# Minibinder mutations against a Siphonobacter response regulator

A site that mixes oily side chains with polar backbone groups poses a chemical problem: a binder must cover the first without leaving the second short of hydrogen bonds. Here the site belongs to a two-component system response regulator from Siphonobacter.

Target sequence: MNETSILHILLADDDADDRFLVQEAFEEAGARVQWENVSTESELLHRLDTKQKLPDLLLLDWNLRPGGGPELLQYIRKHAHACFLPVIVMSTSSVPEDIKNAYRFGANSYIVKPSSYNDLVNTFKSLYEFWGQIVRLPPEQ

Starting binder: SREQAAELLEQAVRISRETNIFFNPEPIVDEIARRGGVELTPEEVRQLEEALAGKDPARLREVLSN

This is the structural model for those sequences.
Amino acid sequence: MNETSILHILLADDDADDRFLVQEAFEEAGARVQWENVSTESELLHRLDTKQKLPDLLLLDWNLRPGGGPELLQYIRKHAHACFLPVIVMSTSSVPEDIKNAYRFGANSYIVKPSSYNDLVNTFKSLYEFWGQIVRLPPEQ
Amino acid sequence: SREQAAELLEQAVRISRETNIFFNPEPIVDEIARRGGVELTPEEVRQLEEALAGKDPARLREVLSN
Repeated sequence: MNETSILHILLADDDADDRFLVQEAFEEAGARVQWENVSTESELLHRLDTKQKLPDLLLLDWNLRPGGGPELLQYIRKHAHACFLPVIVMSTSSVPEDIKNAYRFGANSYIVKPSSYNDLVNTFKSLYEFWGQIVRLPPEQ
Repeated sequence: SREQAAELLEQAVRISRETNIFFNPEPIVDEIARRGGVELTPEEVRQLEEALAGKDPARLREVLSN
């Protein structure tokens, strides 16, 4: 079994250019990622309802469905048996109220999308290093 | 261990200073303590959450040095 941990990320974003840019930035950061993509709320909910193994984390674009991000996150958290899934929200908003809302609905982390590609690469390098360590710790359940 | 928890929480502070990543203090402290096998008192939890929100890594280390 290959050992070095490959991080399994589900990316929920309805913009194909955004998905490409995110994935390119992770690869340039040196991250080893197995990607899964959904582009709509329906696709995300269907994926969570399958018998497939859950990803290590969900990277959720806050604008996936206008007005739907909070309800979607709330739904995930009420589905706690299968979905202790770490959720990291991505948004262009740095407004503190938007960050607090994401926290209120159960996000583990919030990323304000940087405007430069180099900053995006640095951001995702840090994210990968941190969450890669967290995911590799076995829970003591 | 308390040492592993301190290292991860310090890393979270460095990340939040150096990047546009924000951490939700309560779930992050809970996740790291649980995965690190660390029992924390309610006071220690509050102090860690405050230190994480205030981006104070030296304080994180102090709290976990008991």

Every verdict on binding comes from a prediction, and the structures too are computed rather than measured. Each mutant is made from the incumbent, the best design so far, and its mutations carry forward only if it takes over. Mutated positions are the binder's, and the residues they contact are the target's.

## p.Ile15Tyr

Problem: Ile15, in the binder's first helix, rests against target Ser126 and Phe130. How does tyrosine fare?

Solution: It ranks far lower, with no reliable bound structure. The larger ring probably lacks room against the target helix.

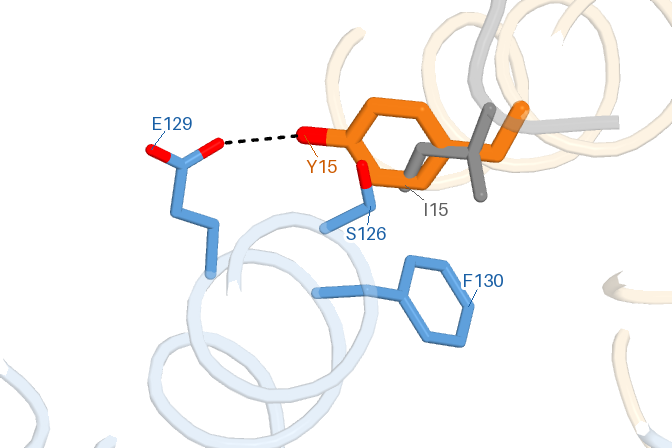
p.Ile15Tyr is shown with the old side chain gray, the new one orange, and target Ser126, Glu129 and Phe130 blue. In every panel, a dashed line is a polar contact in that particular model; the text goes by what most predictions agree on, which may be fewer bonds.

## p.Ile32Thr

Problem: Ile32, in the second helix, grazes target Phe130 and Ile134. What does a smaller, polar residue do?

Solution: Computed binding holds steady, and the incumbent stays. Thr32 brushes only Ile134, which binder Glu31 now also meets. There was apparently little packing to lose.

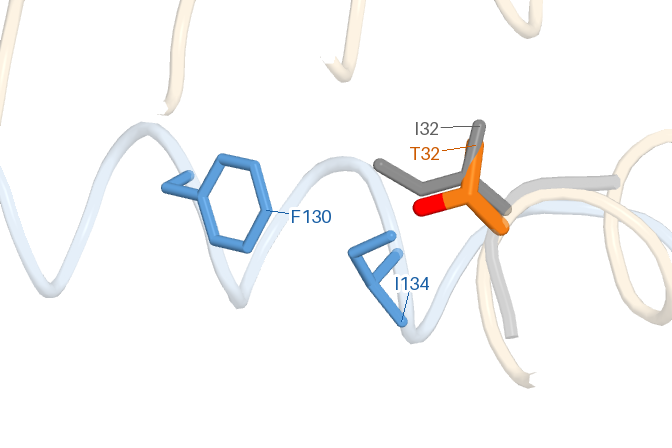
p.Ile32Thr appears beside target Phe130 and Ile134.

## p.Gln11Leu, p.Phe22Ile and p.Arg34Phe

Problem: First-helix Gln11 touches target Phe130 and hydrogen-bonds to Gln133. Phe22, on the binder's strand, contacts Ile99, Tyr110 and Val112, while second-helix Arg34 has no lasting partner. What follows from leucine, isoleucine and phenylalanine, respectively?

Solution: The mutant ranks about level and is not kept. Leu11 trades the hydrogen bond for contact with Glu129, Ile22 packs against Tyr103 instead of Val112, and Phe34 skims Glu140. Gains and losses may cancel.

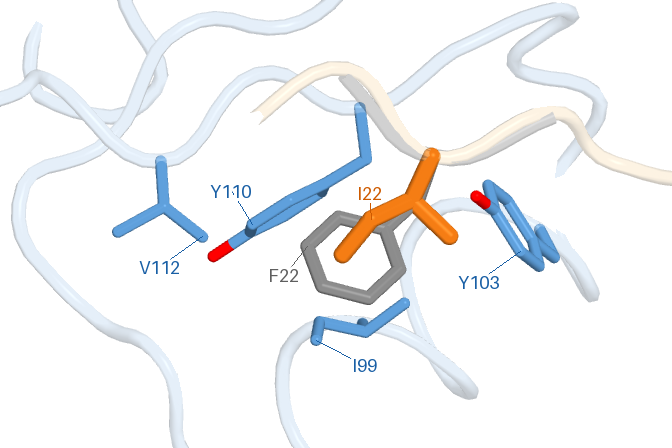
p.Phe22Ile is drawn with target Ile99, Tyr103, Tyr110 and Val112.

## p.Phe22Met

Problem: Besides its packing, Phe22 forms backbone hydrogen bonds with target Ser109 and Tyr110. What does methionine change?

Solution: Computed binding goes up, giving a new incumbent. Met22 keeps both bonds and the Ile99 and Tyr110 packing but leaves Val112, while binder Glu31 gains Trp131. A flexible chain may settle more easily than phenylalanine beside the paired strands.

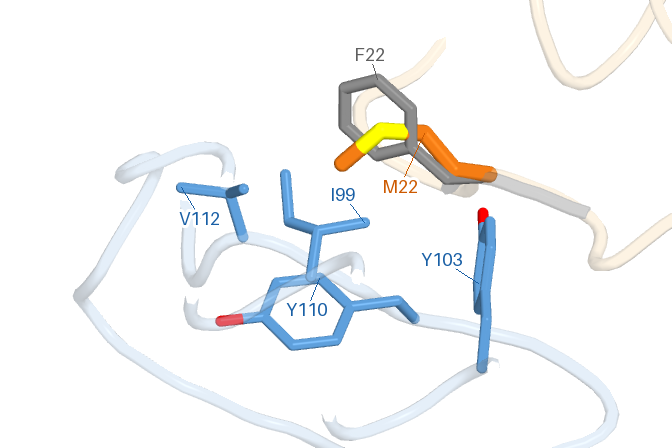
p.Phe22Met appears with target Ile99, Tyr103, Tyr110 and Val112.

## p.Phe23Val

Problem: Strand residue Phe23 lies against target Phe130. What happens with valine?

Solution: The mutation is predicted to impair binding, and the binder's placement becomes uncertain. Valine is probably too short to replace the contact between aromatic rings.

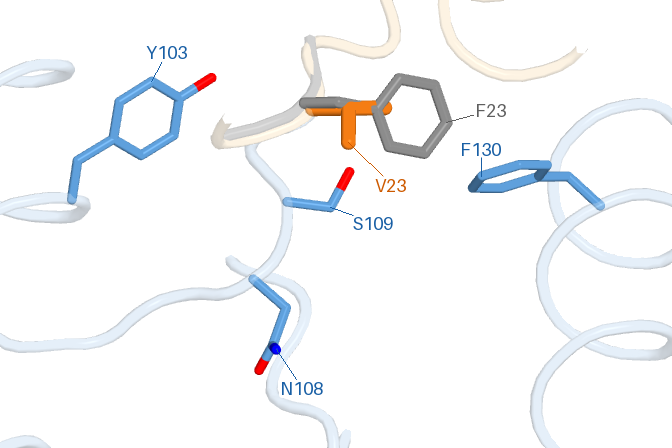
p.Phe23Val is shown near target Tyr103, Asn108, Ser109 and Phe130.

## p.Met22Lys

Problem: Met22 leans on target Ile99 and Tyr110. How does charged lysine compare?

Solution: The ranking hardly moves, so Met22 stays. Lysine preserves the packing and backbone bonds, its hydrocarbon stem presumably standing in for methionine.

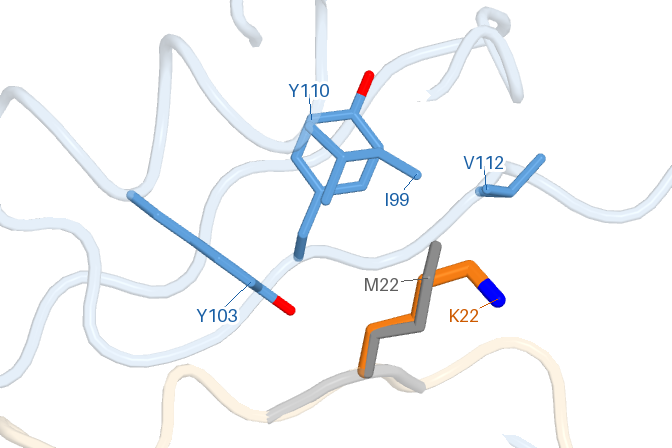
p.Met22Lys is drawn beside target Ile99 and Tyr110.

## p.Gln4Tyr, p.Asn24Val and p.Ile32Lys

Problem: First-helix Gln4 contacts target Leu137, and Ile32 contacts Ile134. Loop residue Asn24 hydrogen-bonds to the backbone of Tyr103, Ala107 and Asn108. What do Tyr4, Val24 and Lys32 bring?

Solution: Computed binding drops sharply, and no dependable complex emerges. Valine cannot supply asparagine's side-chain hydrogen bonds, and lysine brings charge to an oily contact. Either could contribute, as could Tyr4.

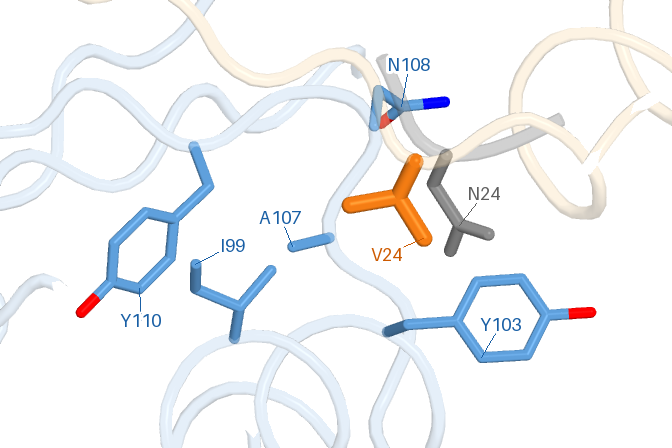
p.Asn24Val appears with target Tyr103, Ala107 and Asn108.

## p.Gln4Trp and p.Asn20Trp

Problem: Gln4 touches target Leu137, and loop residue Asn20 hydrogen-bonds to the Val112 backbone through both side chain and backbone. What if both become tryptophan?

Solution: Predicted binding is about the same, and neither is retained. Trp4 still meets Leu137. Trp20 keeps the backbone bond and covers Val112 and Pro114, perhaps offsetting the lost side-chain bond.

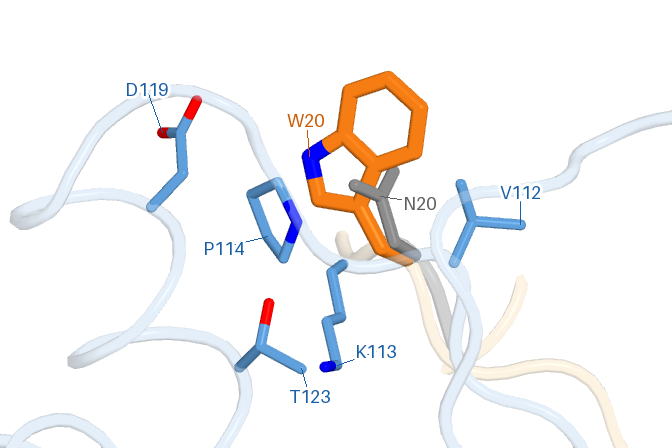
p.Asn20Trp is shown by target Val112, Pro114 and Thr123.

## p.Gln11Asn, p.Ala12Met and p.Arg34Met

Problem: Gln11 and its helix neighbour Ala12 contact target Phe130, Gln11 bonds to Gln133, and Arg34 now touches Phe84. How do Asn11, Met12 and Met34 compare?

Solution: This mutant ranks lower. The methionines keep their positions' partners, but Asn11 only grazes Gln133, and binder Leu8 loses Phe130. Shorter reach at 11 or crowding at 12 could be responsible.

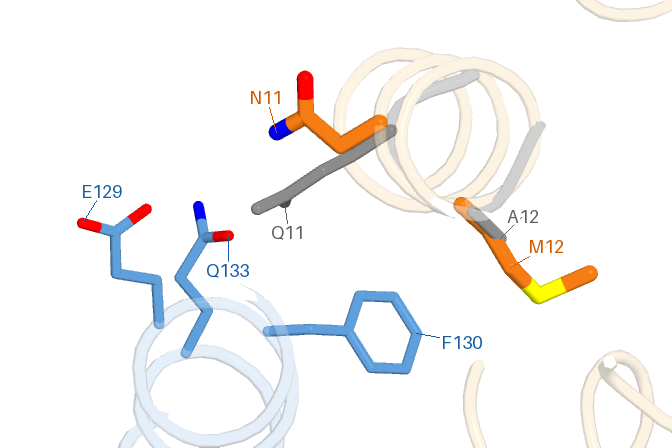
p.Gln11Asn and p.Ala12Met appear with target Glu129, Phe130 and Gln133.

## p.Pro27Ala

Problem: Pro27, in the second helix, sits against target Asn108. What does alanine do?

Solution: It ranks higher and joins the incumbent. Ala27 still touches Asn108, while binder Ile28 no longer does. These contacts do not explain the gain, though alanine generally suits helices better than proline.

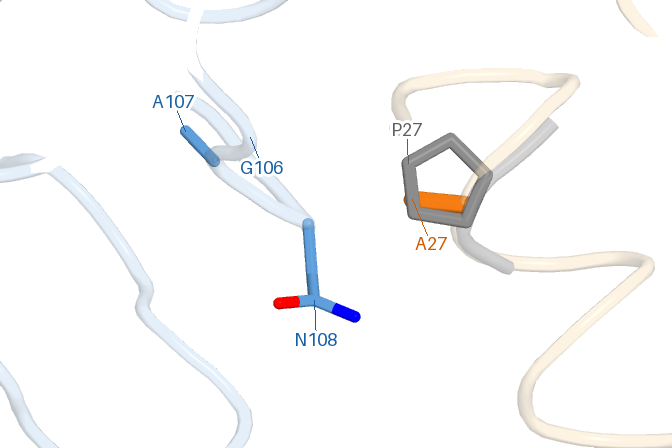
p.Pro27Ala is drawn near target Gly106, Ala107 and Asn108.

## p.Gln11Leu, p.Asn20Pro and p.Ile28Thr

Problem: Gln11 bonds to target Gln133, Asn20 bonds to Val112, and second-helix Ile28 rests on Phe130 and Trp131. What comes of Leu11, Pro20 and Thr28?

Solution: Together they are predicted to improve binding, and all carry forward. Pro20 keeps the backbone bond and contacts Val112, Pro114 and Thr123. Leu11 meets Glu129 and Phe130, Thr28 makes only glancing contacts, and binder Arg14 gains a salt bridge to Glu129. Proline may stiffen the loop usefully, but its share is not isolated.

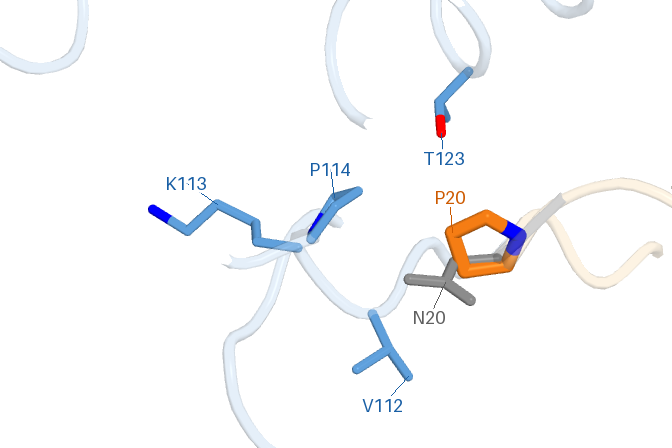
p.Asn20Pro appears beside target Val112, Pro114 and Thr123.

## p.Ile21Phe

Problem: Strand residue Ile21 nestles among target Ile111, Thr123, Ser126 and Leu127. How does phenylalanine fare?

Solution: Computed binding goes down. The ring gains Ile88, Ser109 and Trp131 but loses Thr123. Despite its longer reach, it may strain a pocket that suits isoleucine.

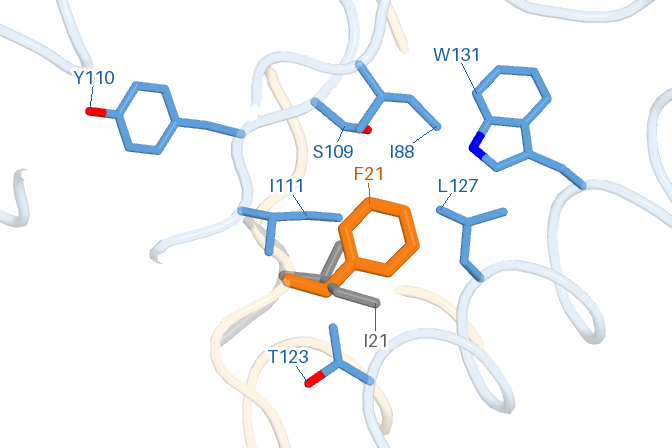
p.Ile21Phe is shown among target Ile88, Ile111, Thr123, Leu127 and Trp131.

## p.Gln4Arg and p.Met22Gln

Problem: Gln4 now just brushes target Leu137, and the Met22 side chain touches Ile99. What do Arg4 and Gln22 change?

Solution: The mutant ranks higher and becomes the incumbent. Arg4 hydrogen-bonds to Gln133, Gln22 leaves Ile99 but keeps its backbone bonds, and the backbone of binder Phe23 regains a bond to Tyr103. The added polar contacts may explain the gain, though neither mutation can claim it alone.

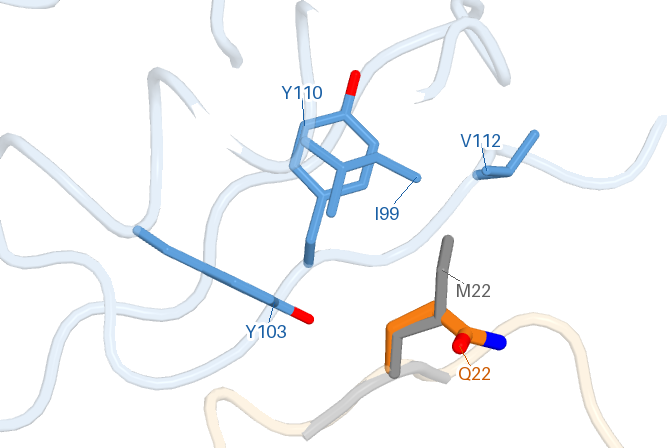
p.Met22Gln is drawn with target Ile99, Tyr103 and Tyr110.

## p.Gln22His and p.Ile32Val

Problem: Gln22 bonds through its backbone to target Ser109 and Tyr110, and Ile32 contacts Ile134. What happens with His22 and Val32?

Solution: Computed binding is essentially unchanged, leaving the incumbent in place. His22 packs against Ile99 and Tyr110 but loses the Ser109 bond, and Val32 only skims Phe130 and Ile134. New hydrogen bonds from binder Arg35 may balance packing lost by binder Ile15 and Thr19.

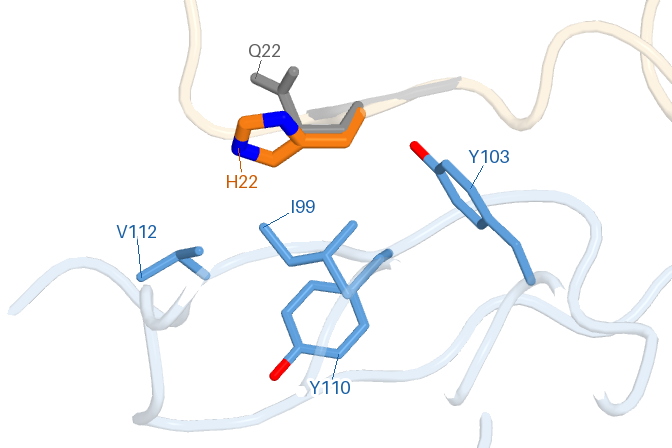
p.Gln22His appears near target Ile99, Tyr103 and Tyr110.

## p.Arg4Gln, p.Pro20Gly and p.Thr28Ile

Problem: Arg4 bonds to target Gln133, Pro20 lies against Val112, Pro114 and Thr123, and Thr28 grazes Asn108 and Phe130. How do Gln4, Gly20 and Ile28 compare?

Solution: The combination ranks far lower. Ile28 packs more fully, but Gln4 has no lasting partner and Gly20 retains only its backbone bond. Since earlier incumbents carry Gln4 and Ile28, glycine's flexibility and lost packing are the likeliest causes.

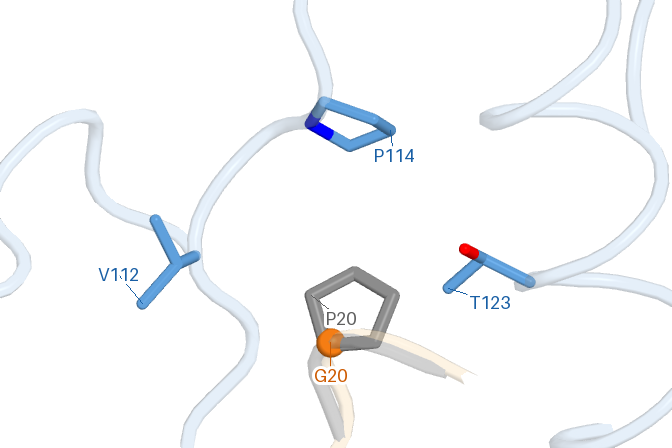
p.Pro20Gly is shown with target Val112, Pro114 and Thr123.

## p.Pro20Val and p.Asn24Met

Problem: Flanking the binder's strand, Pro20 bonds to target Val112, and Asn24 to Ala107 and Asn108. What do Val20 and Met24 do?

Solution: They are predicted to impair binding severely, and the binder cannot be placed reliably. Losing asparagine's polar side chain is a plausible cause, although losing proline may also matter.

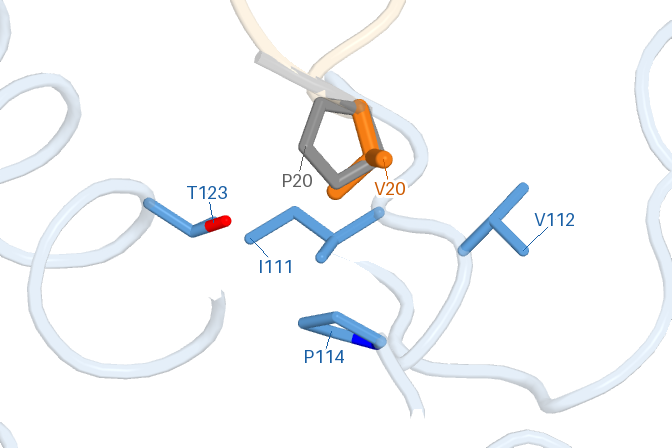
p.Pro20Val is drawn beside target Ile111, Val112, Pro114 and Thr123.

## Sequence and complex

The overall best design carries p.Gln4Arg, p.Gln11Leu, p.Asn20Pro, p.Phe22Gln, p.Pro27Ala and p.Ile28Thr, and ranks far higher than the start.

Its sequence: SRERAAELLELAVRISRETPIQFNPEATVDEIARRGGVELTPEEVRQLEEALAGKDPARLREVLSN

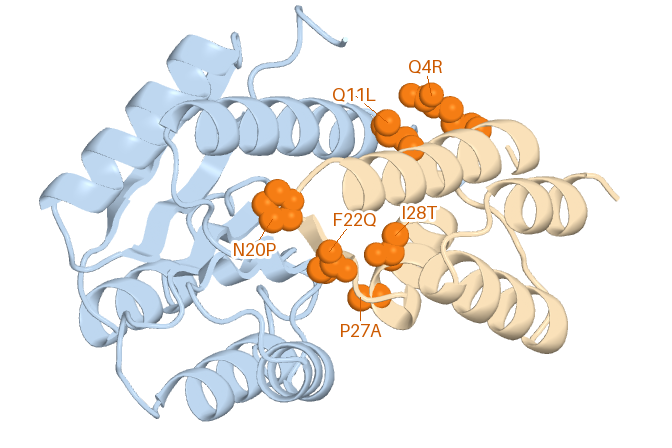
The final complex shows the target in pale blue and the binder in pale orange, with side chains that differ from the start as orange spheres.

## What this target wants

The predictions favor a short binder strand that pairs with the target backbone from Asn108 to Val112, flanked by Pro20 and a hydrogen-bonding Asn24, though neither is tested alone. Hydrophobic side chains of the right size carry the packing: Ile21 beside target Ile111 and Leu127, and Ile15 and aromatic Phe23 against target Phe130. Alanine is preferred to proline at binder position 27, while position 22 accepts varied side chains, with its backbone bond to target Tyr110 intact throughout.

The predictions disfavor large rings at binder positions 15 and 21 and a short side chain at 23. Less certainly, they also argue against glycine at 20 and hydrophobic replacements for Asn24.